# Binding a helical face of ornithine decarboxylase antizyme

A phenylalanine stands out near the start of a helix in the target, ornithine decarboxylase antizyme from Strongyloidea. A second one lies farther along the same face, among polar and charged neighbours. A 90-residue minibinder covers this face with its first and third helices.

Target sequence: YSIVCVIFSSELSSVLNFKVTHRVGVVAKEWRWVMVDPKTLALIIPIDQNPKSISRERFVSLLEYCEEELGVERILAVFNRPEMSEGFPRTLRYVGFRVLPPDAVPTPFSSDNFFVMSYHV

Starting binder: SEEEDKKLAKEIEAQNKRISSFIKRLAKISPNKKKMDEILKNYDSSFSSILKRYKNGEDTIEEMFDDFFDEVEKALKQAKKVLEEDLKQQ

The two are predicted to dock like this:
């Protein structure tokens, strides 16, 4: 049983990587992503992201994809700057994202270098 | 854009070659080569149909993408099941 899982793991990871990269890219080409753990997807968002350039429909579809197909329990929005209260983070709060407390920020991120918001699916 | 669509289609074709090659290698090592060969044949046939509908303009690139990954997931699940059954018979 475990030997079969080993044989298939590389192919399944490659398939997942390609699907997620495409789904994120449909929302915004400059966004990047990483699986922090099996239940948490992190979206790496430019610090100067214009909220008006993001299709709400496409963003909601990405959230639905994460819940239904990936089976993740939460999504992180990560900005490479430790303090942000204006711009796109404000838009994310209306969608239901909440700022993570500094001690809840998971590796590889830290509150020293990143502003991190969380959405529970 | 049309250029983004062409790039994605090329990436899907590259992924198809990789998946088809993977199943072909499984067929060489599987005790149940006939079942693996059947999975490979069905997968390759399904991909040919998917690609044809996209190139004929019958399907959009997003429809091709979705259909492709549905077929990949189906084929990999079937191949995994065949290998799991082989282990139970030892």
């Amino acid at each position: 049983y475990s030997i079969v899982c080993v044989i298939f793991s590389s192919e399944l990871s490659s398939v997942l990587n390609f699907k997620v990269t495409h789904r994120v890219g449909v929302v915004a080409k400059e966004w990047r992503w990483v699986m922090v753990d099996p239940k948490t997807l992190a979206l790496i968002i430019p610090i100067d992201q214009n909220p008006k350039s993001i299709s709400r429909e496409r963003f909601v579809s990405l959230l639905e994809y994460c819940e239904e197909e990936l089976g993740v329990e939460r999504i992180l929005a990560v900005f490479n700057r430790p303090e942000m209260s204006e711009g796109f983070p404000r838009t994310l709060r209306y969608v239901g994202f909440r700022v993570l407390p500094p001690d809840a920020v998971p590796t590889p991120f830290s509150s020293d270098n990143f502003f991190v918001m969380s959405y529970h699916v | 854009s049309e250029e983004e669509d062409k790039k994605l289609a090329k990436e899907i074709e590259a992924q198809n070659k990789r998946i088809s090659s993977f199943i072909k290698r499984l067929a060489k090592i599987s005790p149940n080569k006939k079942k693996m060969d059947e999975i490979l044949k069905n997968y390759d046939s399904s991909f040919s149909s998917i690609l044809k509908r996209y190139k004929n303009g019958e399907d959009t690139i997003e429809e091709m993408f979705d259909d492709f990954f549905d077929e990949v997931e189906k084929a990999l699940k079937q191949a995994k099941k065949v290998l799991e059954e082989d282990l139970k018979q030892q």

All structures and outcomes here are computed predictions, not measurements. Each trial mutates the template, meaning the best binder so far.

## The hydrophobic patch around target Phe8

Q: If we make Leu76→Lys + Glu84→Asp, do we lose predicted affinity?

A: Yes, it falls sharply. In the template, Leu76 rests against target Phe8 and Glu84 against target Val4, but the variant has no reliable pose. A charge beside the aromatic ring is a plausible cause, though shortening residue 84 may contribute.

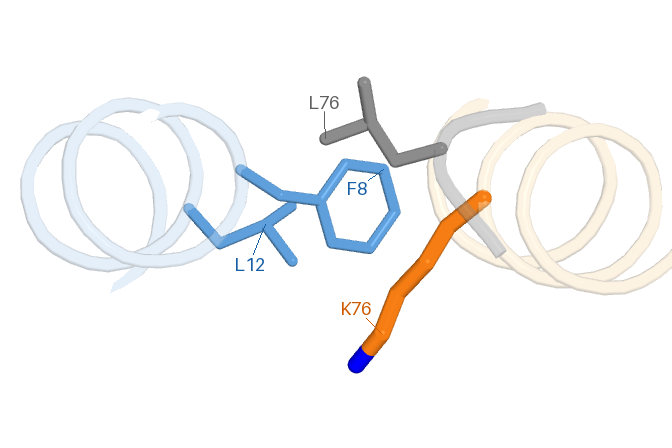
Leu76→Lys near target Phe8 and Leu12, with the old side chain gray, the new one orange and target residues blue. Dashes in these pictures mark polar contacts in a single prediction; the description keeps to bonds found in a majority of the models.

Q: Is Leu76→Tyr + Leu83→Lys an improvement over the template?

A: No, it is a large predicted step backward, with no dependable placement. Both leucines cover target Phe8, and Leu83 also meets target Val4. A bulky ring and a charge probably make poor substitutes on this nonpolar surface.

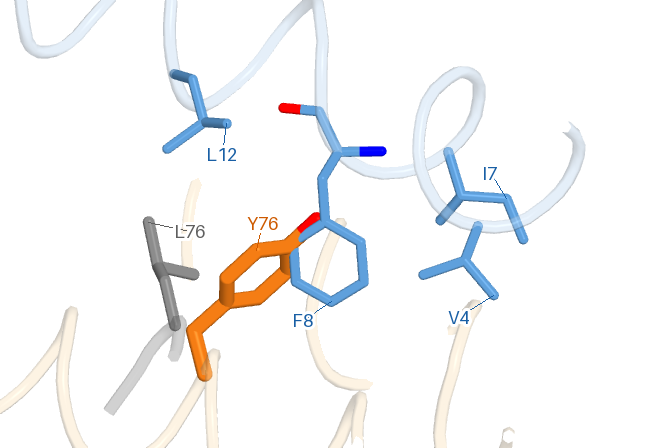
Leu76→Tyr, overlaid on the template's pose, with target Val4, Ile7, Phe8 and Leu12.

Q: Should Leu26→Asp + Glu62→Arg be considered a gain-of-binding variant?

A: No, it loses much of its predicted binding, and its position becomes uncertain. Binder Leu26 normally touches target Phe8, while Glu62 hydrogen-bonds to target His22. Aspartate offers a ring little nonpolar surface, and arginine reverses the charge beside the histidine, so either could be responsible.

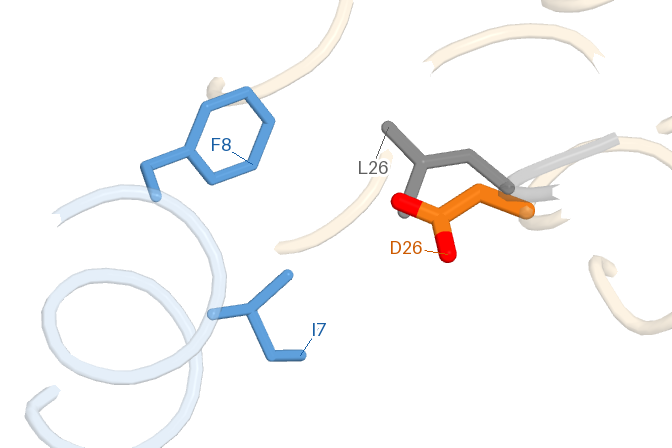
Leu26→Asp, overlaid on the template's pose, with target Ile7 and Phe8.

Q: Would you expect Phe22→Met + Val72→Leu to loosen the binder's hold?

A: Yes, the modelled hold loosens. Binder Met22 keeps contact with target Phe8 and Glu11 but loses Ile7, while Leu72 meets target Val15 as valine does. New contacts elsewhere, including binder Ile19 with target Val15, do not compensate. The broad phenyl ring may cover this patch better than a flexible chain.

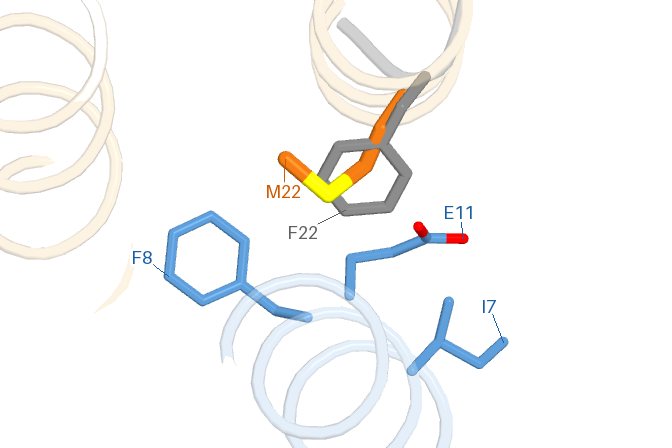
Phe22→Met beside target Ile7, Phe8 and Glu11.

Q: Is Phe22→Arg + Glu62→Met a favourable change?

A: No, it is predicted to be highly unfavourable, and no credible pose emerges. A charged chain replaces the ring spanning target Ile7, Phe8 and Glu11, and methionine is ill suited to glutamate's hydrogen bond with target His22.

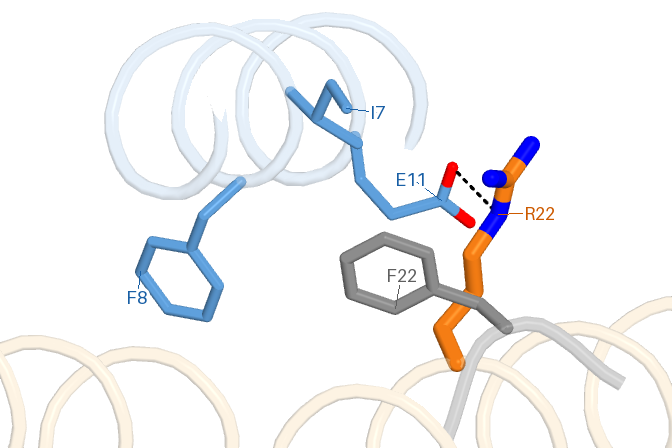
Phe22→Arg beside target Ile7, Phe8 and Glu11.

## The middle of the helix and its flanks

Q: If we make Arg18→Gln + Phe69→Ile, do we lose affinity?

A: No, we gain predicted affinity, and this variant becomes the template. Binder Arg18 forms a salt bridge with target Glu11 and a hydrogen bond with Ser14, whereas glutamine only grazes them. Binder Ile69 keeps target Phe18 and Lys19 but gives up Val15, and binder Phe68 now reaches target Phe18. The smaller isoleucine may let the helices settle together, although the contacts do not clearly explain the gain.

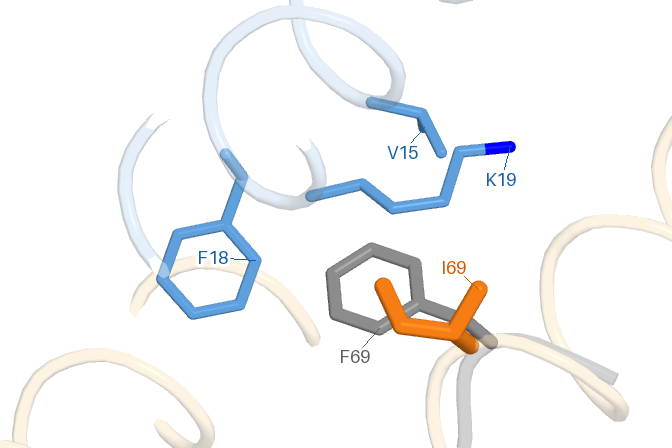
Phe69→Ile with target Val15, Phe18 and Lys19.

Q: Does Gln15→Trp + Phe65→Met improve on the template?

A: No, predicted binding is far poorer, with no trustworthy pose. Binder Gln15 and Phe65 both lie against target Phe18, and Phe65 also covers target Lys19 and His22. Tryptophan may crowd the site, or methionine may lack the necessary flat surface.

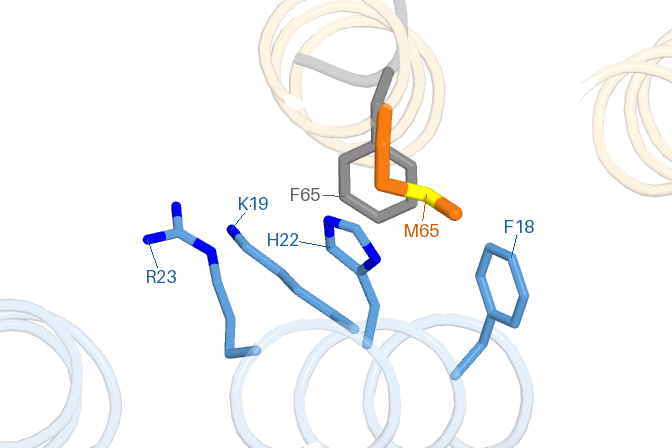
Phe65→Met with target Phe18, Lys19, His22 and Arg23.

Q: Does Ile69→Asn + Leu76→Tyr count as a gain of binding?

A: No, the computed loss is large, and the binder cannot be placed reliably. Asparagine puts a polar amide where Ile69 meets target Phe18 and Lys19. Tyrosine adds bulk where Leu76 fits against target Phe8 and Leu12. Both plausibly disturb the packing.

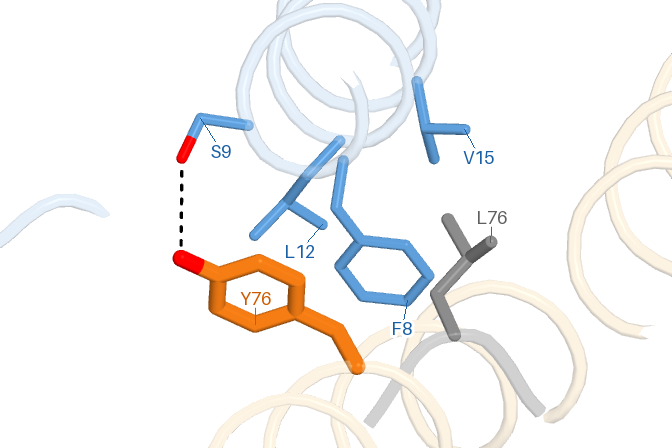
Leu76→Tyr with target Phe8, Ser9, Leu12 and Val15.

Q: Would Glu11→Asp + Phe22→Gln loosen the binder's grip?

A: Yes, the predicted grip loosens greatly, leaving the pose unresolved. In the template, binder Glu11 touches target Phe18, and Phe22 spans target Ile7, Phe8 and Glu11. Exchanging that ring for an amide is the more drastic mutation and the likelier cause.

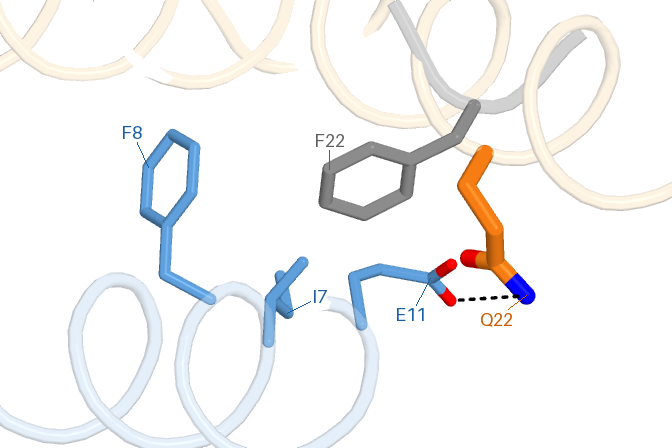
Phe22→Gln beside target Ile7, Phe8 and Glu11.

Q: Does Glu73→Gly + Lys80→Tyr favour binding?

A: No, the prediction is strongly unfavourable and gives no firm arrangement. Glycine removes the salt bridge to target Lys19 and may destabilize the binder's helix. Tyrosine may fit poorly where lysine's slender chain runs along target Val4 and Phe8.

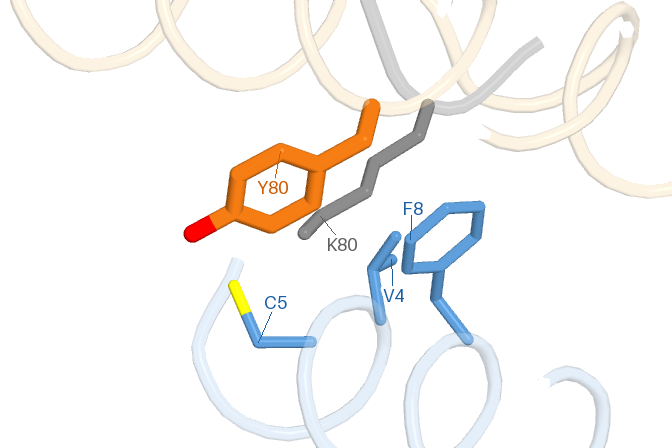
Lys80→Tyr near target Val4, Cys5 and Phe8.

## Around target Phe18 and His22

Q: If we make Glu4→Met + Glu11→Gln, does affinity fall?

A: No, predicted affinity stays about the same, and the template is retained. Binder residue 4 only brushes target Lys29 before and after, and Gln11 meets target Phe18 as glutamate does. Neither negative charge appears essential.

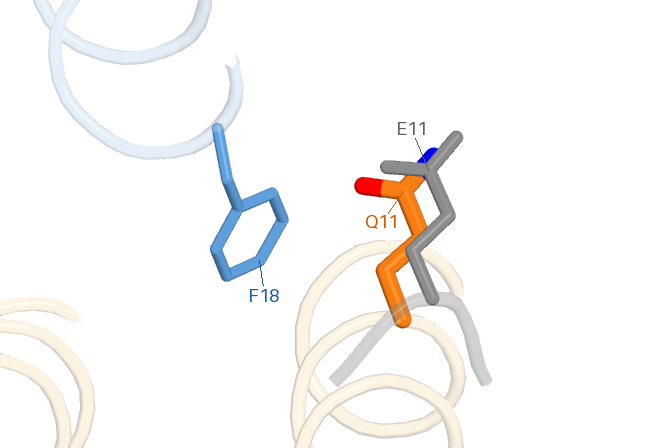
Binder Glu11→Gln beside target Phe18.

Q: Is Glu62→Met + Ile69→Val an advance on the template?

A: No, it is a major predicted setback, without a convincing pose. Valine trims one carbon from the side chain touching target Phe18 and Lys19, while methionine removes the carboxylate bonded to target His22. The trim looks mild, but the two effects cannot be separated.

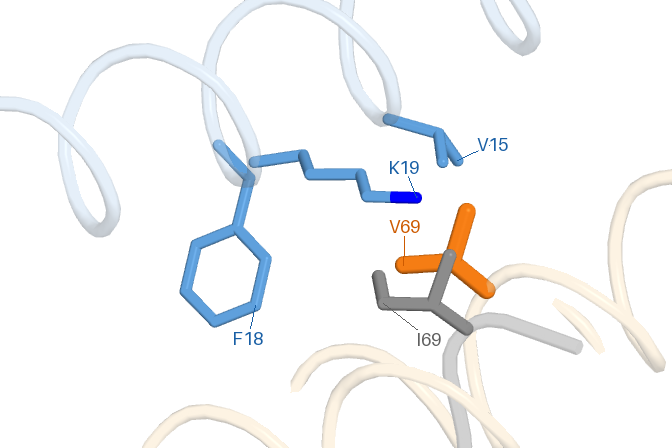
Ile69→Val with target Val15, Phe18 and Lys19.

## Both ends of the target helix

Q: Should Phe22→Asp + Glu62→Met be classed as gaining binding?

A: No, predicted binding drops steeply, and no clear pose remains. Aspartate brings a short, charged side chain to the ring's place by target Ile7 and Phe8, where target Glu11 might also repel it. Target His22 again loses its glutamate partner.

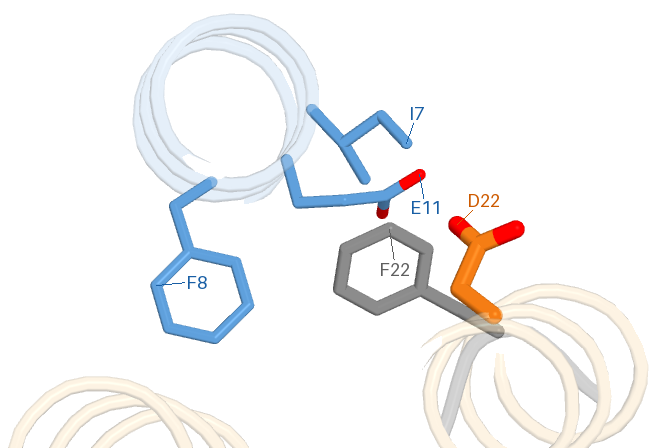
Phe22→Asp beside target Ile7, Phe8 and Glu11.

Q: Would you expect Phe22→Gln + Leu76→Phe to weaken the hold?

A: Yes, the modelled hold is far weaker and the placement doubtful. Binder Phe22 and Leu76 both touch target Phe8 in the template, with Leu76 also reaching target Leu12. Adding a ring at 76 apparently cannot make up for removing one at 22.

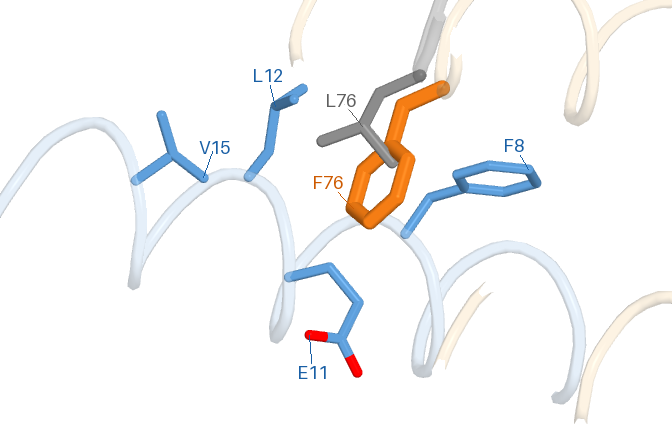
Leu76→Phe with target Phe8, Glu11, Leu12 and Val15.

Q: Is Leu26→Tyr + Asp66→Trp favourable for binding?

A: No, it is computed to be very unfavourable. Binder Tyr26 touches target Val4 instead of Phe8. Trp66 trades a salt bridge with target Arg23 for packing along Lys19, His22 and Arg23. Binder Lys80 and Glu84 both lose target Val4, suggesting that the larger rings shift the binder despite some new contacts.

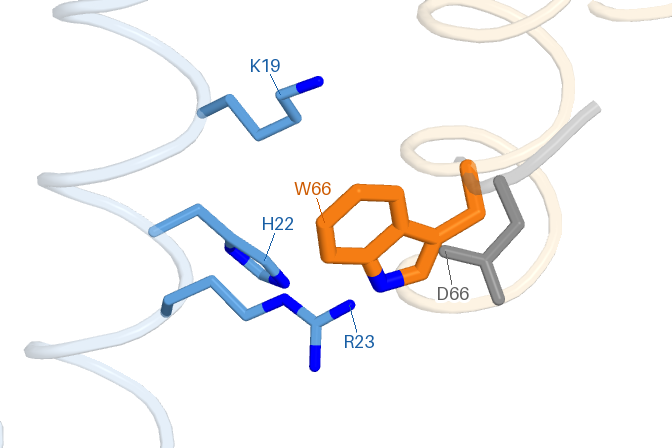
Asp66→Trp with target Lys19, His22 and Arg23.

Q: If we make Gln18→Leu + Glu84→Arg, is affinity lost?

A: Yes, predicted affinity falls a long way, and the pose is uncertain. In the template, Gln18 only skims target Glu11 and Ser14, and Glu84 leans on target Val4. These modest contacts do not explain so large a loss.

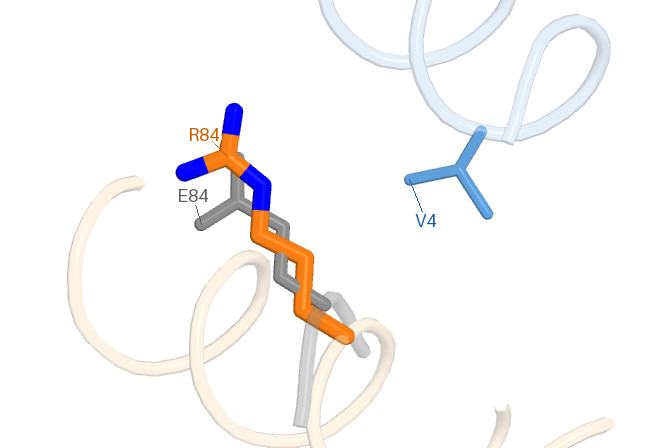
Glu84→Arg beside target Val4.

## The aromatic contacts and the rim

Q: Is Glu11→Asp + Phe65→Tyr an improvement over the template?

A: Yes, it is a predicted improvement, and both mutations are carried forward. Binder Asp11 still touches target Phe18, while Tyr65 keeps target Phe18 and His22 but releases Lys19. Elsewhere, binder Leu8, Asp66 and Leu76 lose their contacts with target Phe18, Arg23 and Phe8, respectively. A hydroxyl-bearing ring may suit this partly polar region, but the contacts alone do not account for the gain.

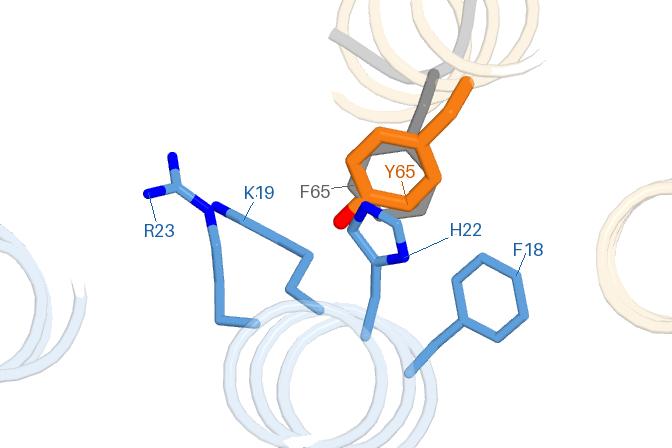
Phe65→Tyr with target Phe18, Lys19, His22 and Arg23.

Q: Is Gln18→Met + Tyr65→Val a gain-of-binding variant?

A: No, it suffers a heavy predicted loss and has no well-defined pose. In the current template, Gln18 hydrogen-bonds to target Glu11 and Ser14, a role methionine is unlikely to fill. Valine is probably too short to span target Phe18 and His22 as tyrosine does.

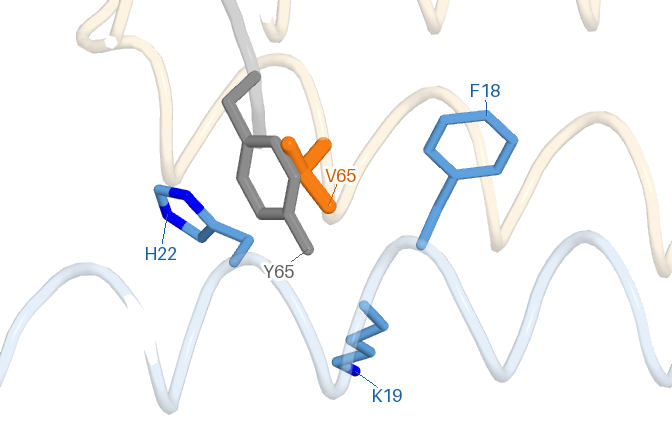
Tyr65→Val with target Phe18, Lys19 and His22.

Q: Would you expect Glu4→Asp + Ala79→Gly to loosen the hold?

A: No, the predicted hold is essentially unchanged, so the template stays. Binder Asp4 turns a packing contact with target Lys29 into a salt bridge, while Gly79 gives up most of alanine's contact with target Phe8. The effects may be small or may cancel.

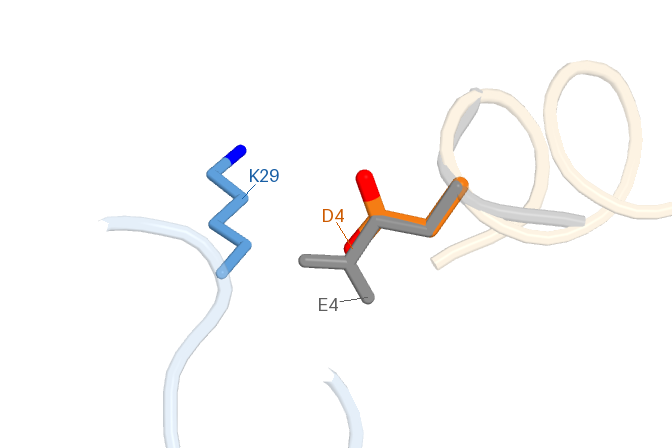
Glu4→Asp beside target Lys29.

## The whole interface

The best design carries Glu11→Asp + Arg18→Gln + Phe65→Tyr + Phe69→Ile. It is predicted to bind far better than the starting binder, with a confidently modelled interface.

Final binder: SEEEDKKLAKDIEAQNKQISSFIKRLAKISPNKKKMDEILKNYDSSFSSILKRYKNGEDTIEEMYDDFIDEVEKALKQAKKVLEEDLKQQ

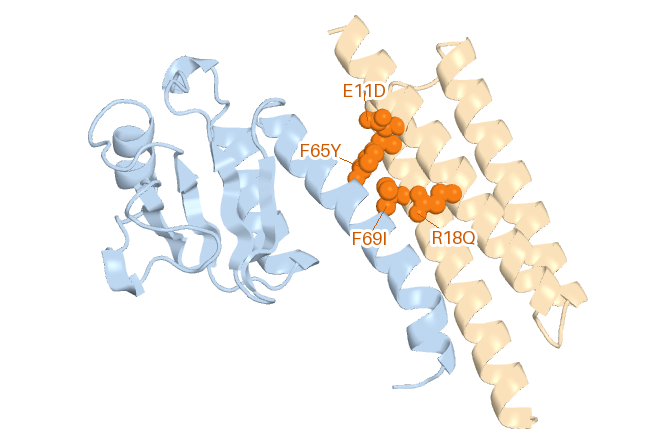
The final complex, with the target pale blue, the binder pale orange and side chains that differ from the start as orange spheres.

The predictions favour close nonpolar packing around both target phenylalanines, although every trial pairs two mutations, so individual preferences remain inferences. Around target Phe8 and Val4, they favour phenylalanine at binder position 22, leucines at 26, 76 and 83, and a slender lysine at 80. Around target Phe18, they favour an aromatic ring at 65 and isoleucine at 69.

Polar partners complete the favoured interface: binder Gln18 for target Glu11 and Ser14, and binder Glu73 for target Lys19. Binder Glu62 is also worth keeping, since every variant replacing it fares poorly, whereas positions 4, 11 and 79 tolerate some change. The predictions argue against charged or polar replacements in the nonpolar patches, smaller side chains at 22 and 65, and bulky rings at 26, 76 or 80.